Mutations in a nanobody directed at the SufBD family protein PH0883

The surface covered by the nanobody lay toward the C-terminal end of PH0883, an iron-sulfur cluster assembly SufBD family protein from Pyrococcus horikoshii. It comprised helical segments, neighbouring loops and a small part of a strand. All structures and effects on binding described here were computed by a prediction model, and none was measured in an experiment.

The target sequence was: MLLNGEDGSMTIKINHVKEYEALVEIYKKEGLDTSLFGNRIAAIIISGDKIIGLNSVPGVKIRGEEVENGVKADIEIADNVKLPFPIHLCTGYLRSEGYQKVIFNIKIGKNSIVKFTSHCIFPYAKDFSHEALTSIKVGENSWVSYEDEHIHGEGVRMISKTEIELNKNARYTGKFSLTKHRAKELKLEMIANLGERSVLELESKVKAVKDDSVEVREVAYLKGAYSRANLKSTVIAFDEARANVVNEAYGFGDYAKGHVECHEIVKGNADVQTVPLLRVKNDKAELTHEASIGRINEAQLMQLMAKGLTDEEATELIIRGLLGEY

The starting nanobody was: EVQLVESGGGLVQPGGSLTLSCAASGFTFSSYALAWYRQAPGKKRELVAGITSGGSTVYMDSVKGRFTISRDNAKNSVYLQMNSLRAEDTAVYYCAALLWYSGSYRYWGQGTLVTVSS

Predicted structure:
């Protein structure tokens, strides 16, 4: 079924009311922002292979197409649009098993300021595969932020691939977080091409436990003069978890400046490998990297628990100390 | 998957001693921290003693100097030597393997009852 939001008008379409209400209750239970379901929020709400909510606002056009096992959506932001509220991307799957593929094509015009809030909601998943393909093109002088926080069940296998193109003076800030719920199997790839004077900031935080397998690849091509990139990956790995992080930066433009950070916190038999790949292709470009590895002290953890803290409280306190976050 | 079986509980007079044992199976024992917890009727379960994978020990204040936790990685076993027992030590004692993640991933045994009574 092909569904379109109207040009510049407020159009709300809610199919499958009970399923829509179930997603709202999950946001409430998990402490996510339920105002994202308001009528002033441009949004696409997906459950399985169905579009169950669709809203456009002036300056934002959302078109969705239901396809086999998923949804394809085109999101267009006009020139000179400065939105007071985020654009909401909700991808739900409320069954325990199956497969879902979602394709987002996002194009932001010139001189625009927008924020995307994205949530993948798979709370009951026990044997579920999710594939996400996202293309984001940011017009000249535009400033985009994209925050992505996931709610997963115990058996999610996720592959997420994102391509970002930044035009002259464009700025993109992206955050991905999967730390409160099970990663199980996660493959995350983000590739960005930076135009002149553009700025990229990417931050990913993933917690891997038990036998989880996590792969993260973040790539910045600093093609334009004075382009800047900061890629930050934080991996927390416990038990028998495995994580492989590849951070790549390629300095092509004059005075391009790239920085790659990987922070690892390890406990038990977990194994985290990081591979920085920095290639300076212009003698006026500067690329740097840093990495840190912290190991949780089991005795300190147990001492806090012997004083009455839960293991979650004691662990969180130690992690904040290792990361310098208070 | 960790399987934990406690033994050694029983009735003992104040001032007496008991040794609790916990046999573990299901994966690499030497890589995990182990602990003894106890729960008296009407009270919350509390950590009594813990031992890290590297052998370092911690104790709740009320049992320091009286209880000793130890582990034998060759036998996949953890022990709690309890000396100078008091009536307030009466509880069901549980062996636990401390796997990091919210409480749903901590493995517990079925428990063994210790009664300290004159």
């Amino acid at each position: 079924m092909l569904l379109n939001g109207e040009d510049g008008s407020m159009t709300i379409k809610i199919n499958h009311v009970k399923e829509y209400e179930a997603l709202v209750e999950i946001y409430k239970k998990e402490g996510l922002d339920t105002s994202l379901f308001g009528n002033r929020i441009a949004a696409i709400i997906i459950s399985g292979d169905k579009i169950i909510g669709l809203n456009s606002v002036p300056g934002v056009k959302i078109r969705g197409e239901e396809v086999e096992n998923g949804v394809k959506a085109d999101i267009e932001i006009a020139d000179n649009v400065k939105l007071p509220f985020p654009i909401h991307l909700c991808t739900g799957y409320l069954r325990s098993e199956g497969y879902q593929k979602v394709i987002f094509n996002i194009k932001i015009g010139k001189n625009s300021i927008v924020k995307f809030t994205s949530h993948c909601i798979f709370p009951y998943a026990k044997d579920f595969s999710h594939e996400a393909l996202t293309s984001i093109k940011v017009g000249e002088n535009s400033w985009v932020s994209y925050e992505d926080e996931h709610i997963h069940g115990e058996g999610v296998r996720m592959i997420s691939k994102t391509e970002i193109e930044l035009n002259k003076n464009a700025r993109y800030t992206g955050k991905f977080s999967l730390t409160k719920h099970r990663a199980k199997e996660l493959k995350l790839e983000m590739i960005a091409n930076l135009g002149e004077r553009s700025v990229l900031e990417l931050e990913s935080k993933v917690k891997a436990v038990k036998d989880d397998s996590v792969e993260v690849r973040e790539v910045a091509y600093l093609k334009g003069a004075y382009s800047r990139a900061n890629l930050k990956s934080t991996v927390i790995a416990f038990d028998e978890a495995r994580a492989n992080v590849v951070n790549e930066a390629y300095g092509f433009g004059d005075y391009a400046k790239g920085h790659v950070e990987c922070h690892e916190i390890v406990k038990g038999n977990a194994d985290v490998q990081t591979v920085p790949l920095l290639r300076v292709k212009n003698d006026k470009a500067e690329l740097t990297h840093e990495a840190s590895i912290g190991r949780i002290n089991e005795a300190q953890l147990m001492q806090l628990m012997a004083k009455g803290l839960t293991d979650e409280e004691a662990t969180e306190l130690i992690i904040r100390g290792l990361l310098g976050e208070y | 998957e960790v399987q934990l079986v406690e033994s050694g509980g029983g009735l003992v007079q104040p001032g007496g001693s008991l040794t609790l044992s916990c046999a573990a199976s299901g994966f690499t024992f030497s890589s995990y921290a182990l602990a003894w917890y106890r729960q008296a009727p009407g009270k919350k379960r509390e950590l009594v003693a813990g031992i890290t994978s590297g052998g370092s020990t911690v104790y709740m204040d009320s049992v320091k100097g009286r209880f000793t936790i130890s582990r034998d990685n060759a036998k996949n076993s953890v022990y709690l030597q309890m000396n100078s027992l008091r009536a307030e030590d009466t509880a069901v004692y549980y062996c636990a393997a401390l796997l990091w993640y919210s409480g749903s991933y901590r493995y517990w045994g079925q428990g063994t009852l210790v009664t300290v009574s004159s």

Residues were numbered sequentially along each chain, without an antibody numbering scheme. Every mutation was made in the nanobody, on the best design so far, called the template. The first template was the starting sequence, which the model could not place reliably on the target.

Design 1, T52→Y + W100→N, was no more likely to bind than the start, by the model. Adding an aromatic ring to CDR2 while removing one from CDR3 left the placement uncertain.

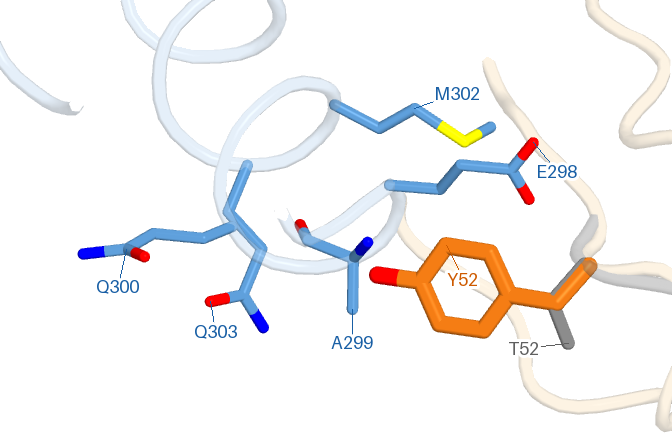
T52→Y near target E298, A299 and M302, with the old binder laid onto the new pose; in the close-ups, old side chains are gray, new ones orange and target residues blue. Throughout, dashed lines are the polar contacts of just the one model drawn; the description keeps to bonds found in a majority of the models.

Design 2, Y101→P, scored as poorly as the start. Proline restricts the backbone, but at this CDR3 position it produced no dependable pose.

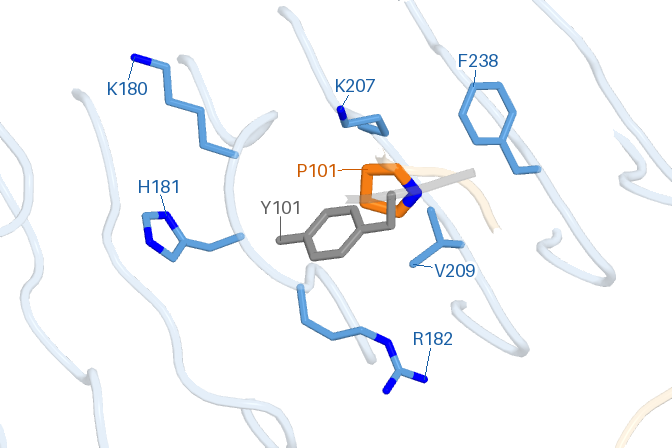
Y101→P with target H181, R182, K207 and F238.

Design 3, S53→H + W100→H, brought no predicted improvement. With histidines in CDR2 and CDR3, the interface remained undefined.

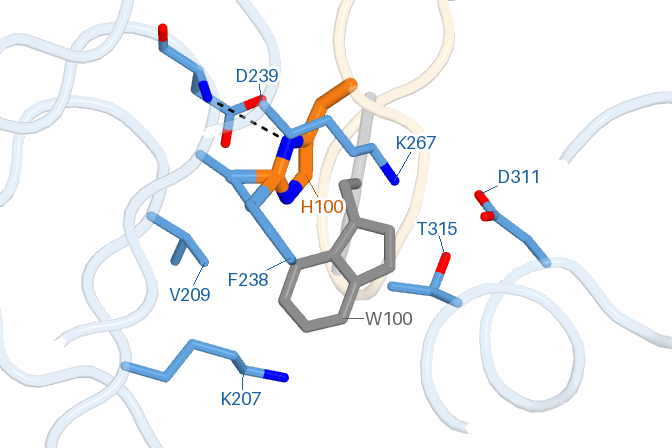
W100→H with target F238, D239, K267 and D311.

Design 4, L98→I + S102→T + S104→K, was equally poor by the score. Two β-branched side chains and a positive charge in CDR3 did not settle the nanobody on a site.

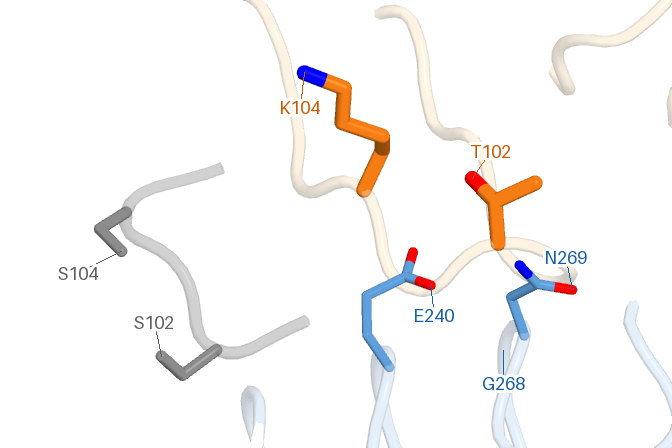
S102→T and S104→K near target E240, G268 and N269, with the old binder superposed on the new pose.

Design 5, L98→I + S104→T, was superior by the score and became the template. Both CDR3 changes were conservative, and their contributions could not be separated. The pose was still unreliable, so no contact explained the gain.

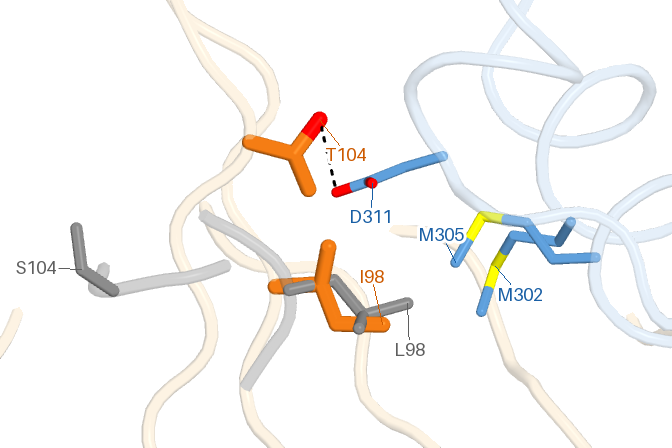
L98→I and S104→T near target M302, M305 and D311, with the old binder superposed on the new pose.

Design 6, A33→T + I98→K + T104→G, was about as likely to bind as the template, by the model. It added a hydroxyl to CDR1 and both charge and flexibility to CDR3 without defining an interface, and was not kept.

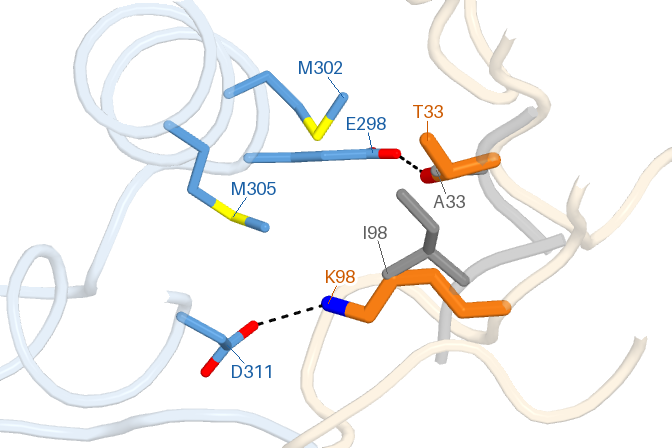
A33→T and I98→K with target E298, M302, M305 and D311.

Design 7, S56→T + Y105→W + R106→D, was expected to be a weaker binder. It enlarged one side chain each in CDR2 and CDR3 and reversed a CDR3 charge, but without a trustworthy pose the cause of the decline was unclear.

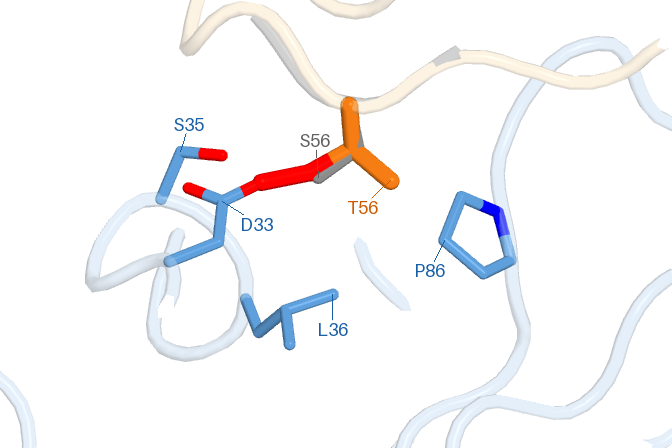
S56→T near target D33, S35, L36 and P86, with the old binder superposed on the new pose.

In design 8, S53→R + T104→G was predicted to be harmless but no help. An arginine in CDR2 and a glycine in CDR3 left the placement unresolved, and the template stood.

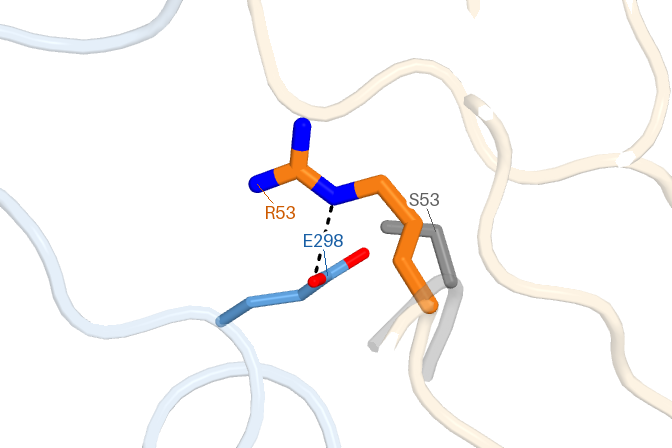
S53→R with target E298.

Design 9, A33→T + I98→K + S102→R + G103→P + Y105→W, was far more likely to bind, by the model, and became the template. A credible pose appeared where there had been none. In CDR1, T33 hydrogen-bonded to target E298 and rested against M302. In CDR3, K98 formed a salt bridge with target D311, R102 paired with the target's acidic loop residues D239 and E240, P103 lay against target E312, and W105 covered the target's helical methionines M302 and M305.

Positive charges thus met carboxylates, and a broad indole met flexible nonpolar side chains, a match that plausibly underlay the gain. No single mutation could take the credit, and those at 33, 98 and 105 had already appeared in combinations that brought no benefit.

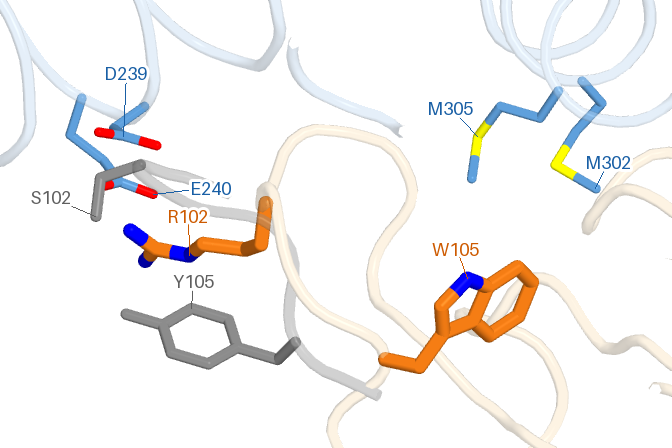
S102→R and Y105→W near target D239, E240, M302 and M305, with the old binder superposed on the new pose.

In design 10, W100→E was predicted to be very harmful. The CDR3 tryptophan had nestled against target K267, G268, I296 and E298, and with glutamate the pose was no longer reliable. The loss of a large nonpolar surface probably mattered, perhaps compounded by repulsion from target E298.

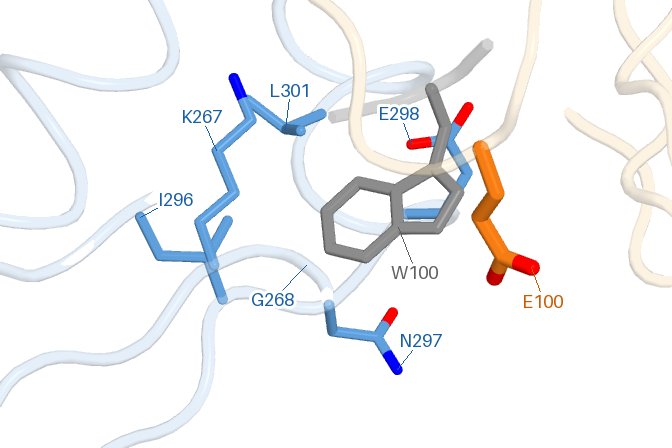
W100→E with target K267, G268, I296, E298 and L301.

Design 11, T33→S, was inferior by the score. Serine preserved both the hydrogen bond to target E298 and the contact with M302, so the local contacts did not explain the result. Elsewhere, binder V58 lost touch with target A306 and binder Y101 with target K267, while binder P103 reached target D311. The threonine methyl group may have helped to seat the wider interface.

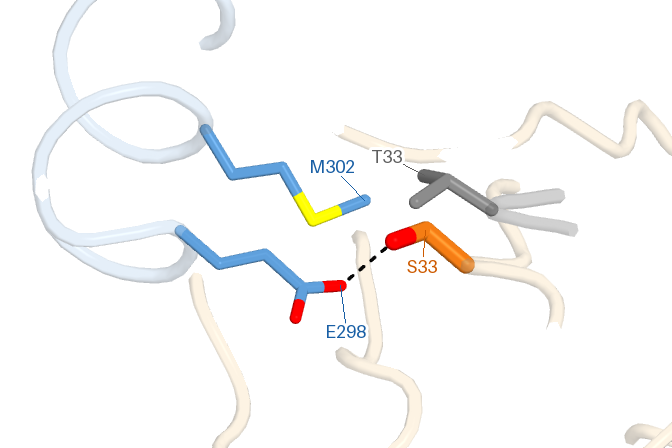
T33→S with target E298 and M302.

Design 12, S53→R, was expected to bind about as well as the template and was not retained. Arginine kept this CDR2 position's backbone hydrogen bond to target E298 and replaced serine's side-chain hydrogen bond with a salt bridge. Binder Y101 gained a hydrogen bond to target E240 and binder P103 a contact with target D311, but framework L47 parted from target M305. These changes may have offset one another.

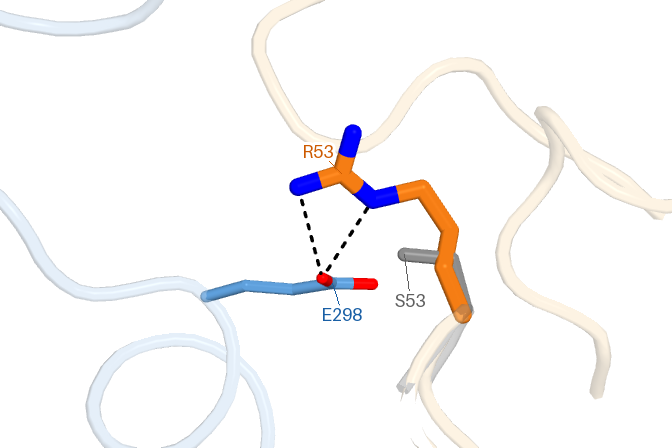
S53→R beside target E298.

Design 13, S53→R + R102→K, was expected to be a stronger binder, and both mutations were carried forward. R53 again kept the backbone bond and formed a salt bridge with target E298, now also lying against it, and binder Y101 gained its hydrogen bond to target E240. K102 retained the salt bridge to target D239 but gave up arginine's packing there and its bridge to E240. Comparison with design 12 pointed to a benefit from lysine, at least alongside R53, although its reduced contacts did not show why.

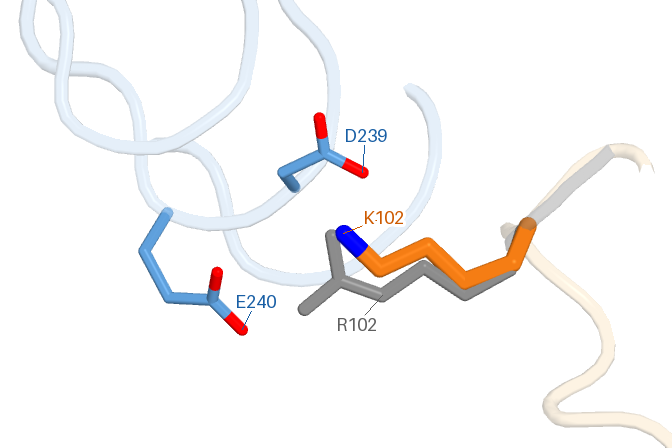
R102→K with target D239 and E240.

Design 14, L99→I + K102→R, was roughly level with the template by the score and was set aside. Neither side chain at CDR3 position 99 touched the target consistently. Arginine recovered the packing on target D239 and the bridge to E240, while binder Y101 added a backbone hydrogen bond to target K267 and both a hydrogen bond and packing with N269. A richer set of contacts therefore did not guarantee a better prediction.

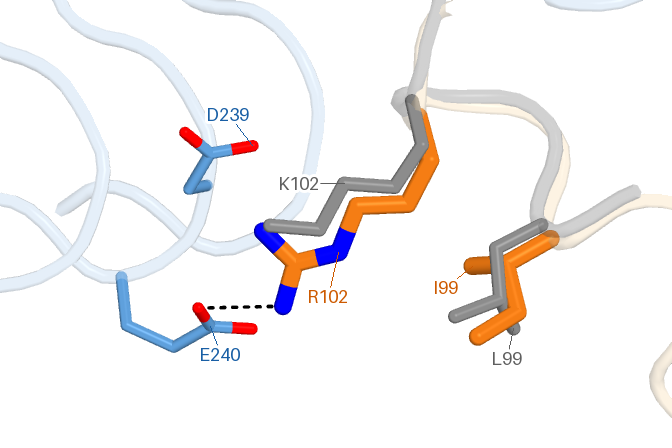
K102→R and L99→I with target D239 and E240.

Design 15, Y59→W + W100→K + P103→N, was far less likely to bind, by the model, and had no dependable pose. In the template, CDR2 Y59 had only grazed target A306, whereas W100 had lain among target K267, G268, I296 and E298, and P103 against target E312. Design 10 made the loss of tryptophan the leading suspect, but the added bulk at 59 or the removal of a rigid proline could also have contributed.

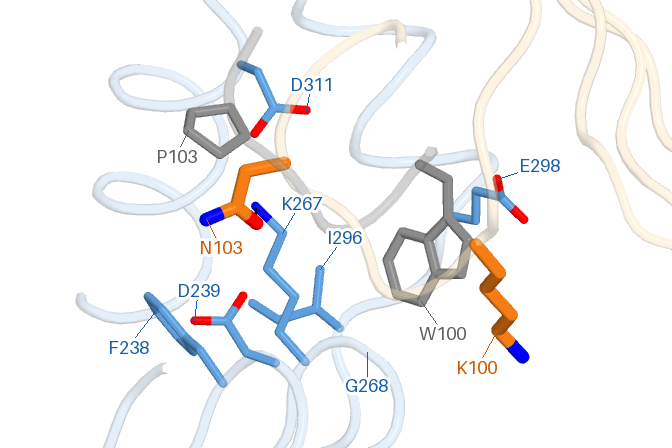
W100→K and P103→N with target K267, I296, E298 and D311.

In design 16, S31→K + L99→I was predicted to be helpful, and the pair entered the template. Neither position held a persistent target contact before or after, although binder Y101 gained a backbone hydrogen bond to target K267. The effect may have been indirect, with isoleucine shaping CDR3 or the CDR1 lysine attracting the acidic surface from a distance.

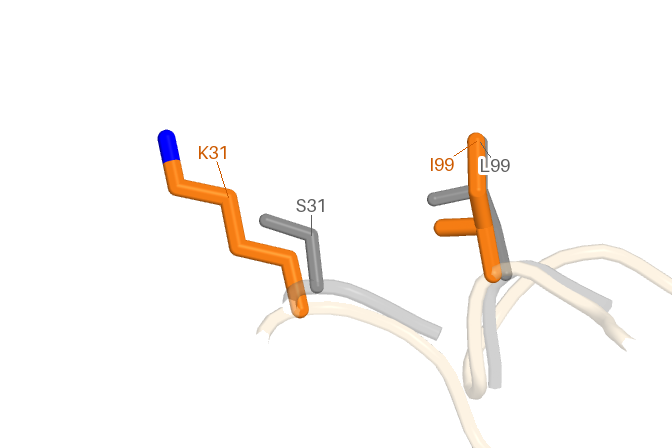
S31→K and L99→I, with no target residue near enough to be drawn.

Design 17, W100→H, was expected to be a much weaker binder. Tryptophan had spanned target K267, G268, I296, E298 and L301, whereas histidine reached only E298. Binder R53 also lost its backbone hydrogen bond and packing with that glutamate. A smaller, more polar ring apparently could not replace the indole, in line with the results for glutamate and lysine here.

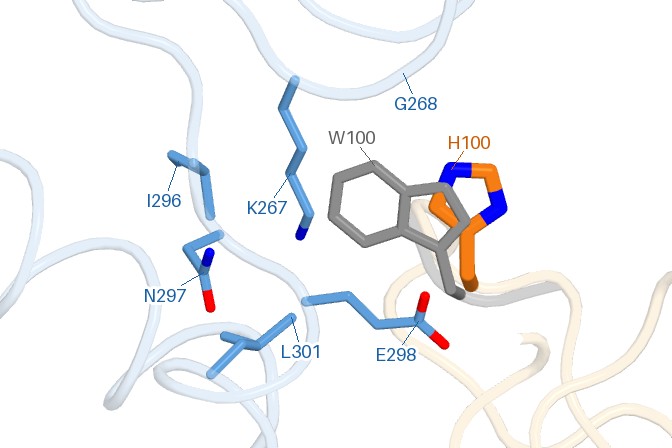
W100→H with target K267, G268, I296, E298 and L301.

The best design overall was design 16, which differed from the start by S31→K + A33→T + S53→R + L98→K + L99→I + S102→K + G103→P + S104→T + Y105→W. It was far superior to the start by the score, and its interface was predicted with moderate confidence.

Its sequence was: EVQLVESGGGLVQPGGSLTLSCAASGFTFSKYTLAWYRQAPGKKRELVAGITRGGSTVYMDSVKGRFTISRDNAKNSVYLQMNSLRAEDTAVYYCAAKIWYKPTWRYWGQGTLVTVSS

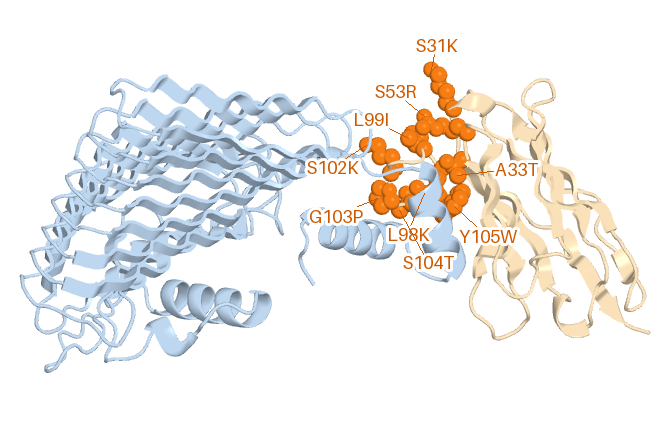
The whole final complex, with the target pale blue, the binder pale orange and side chains that differ from the start as orange spheres.

The predictions favored a binder that combined aromatic packing with well-placed positive charges. The clearest preference was for tryptophan at 100, against the target patch around K267, I296 and L301. Beside it, binder Y101 offered a ring and hydrogen bonds to the target's E240 and K267 to N269, while binder W105, L47 and V58 together covered the helical face bearing target M302, M305 and A306. Threonine was preferred to serine at 33, and binder T52 and P103 added packing on target A299 and E312, respectively. Basic side chains at 53, 98 and 102 met target E298, D311 and D239, with lysine at 102 doing at least as well as arginine, although these charges, like binder K31 and I99, showed a benefit only in combinations. The predictions argued against a smaller or charged residue at 100, against trimming the threonine at 33, and against choosing a mutation merely because it added contacts.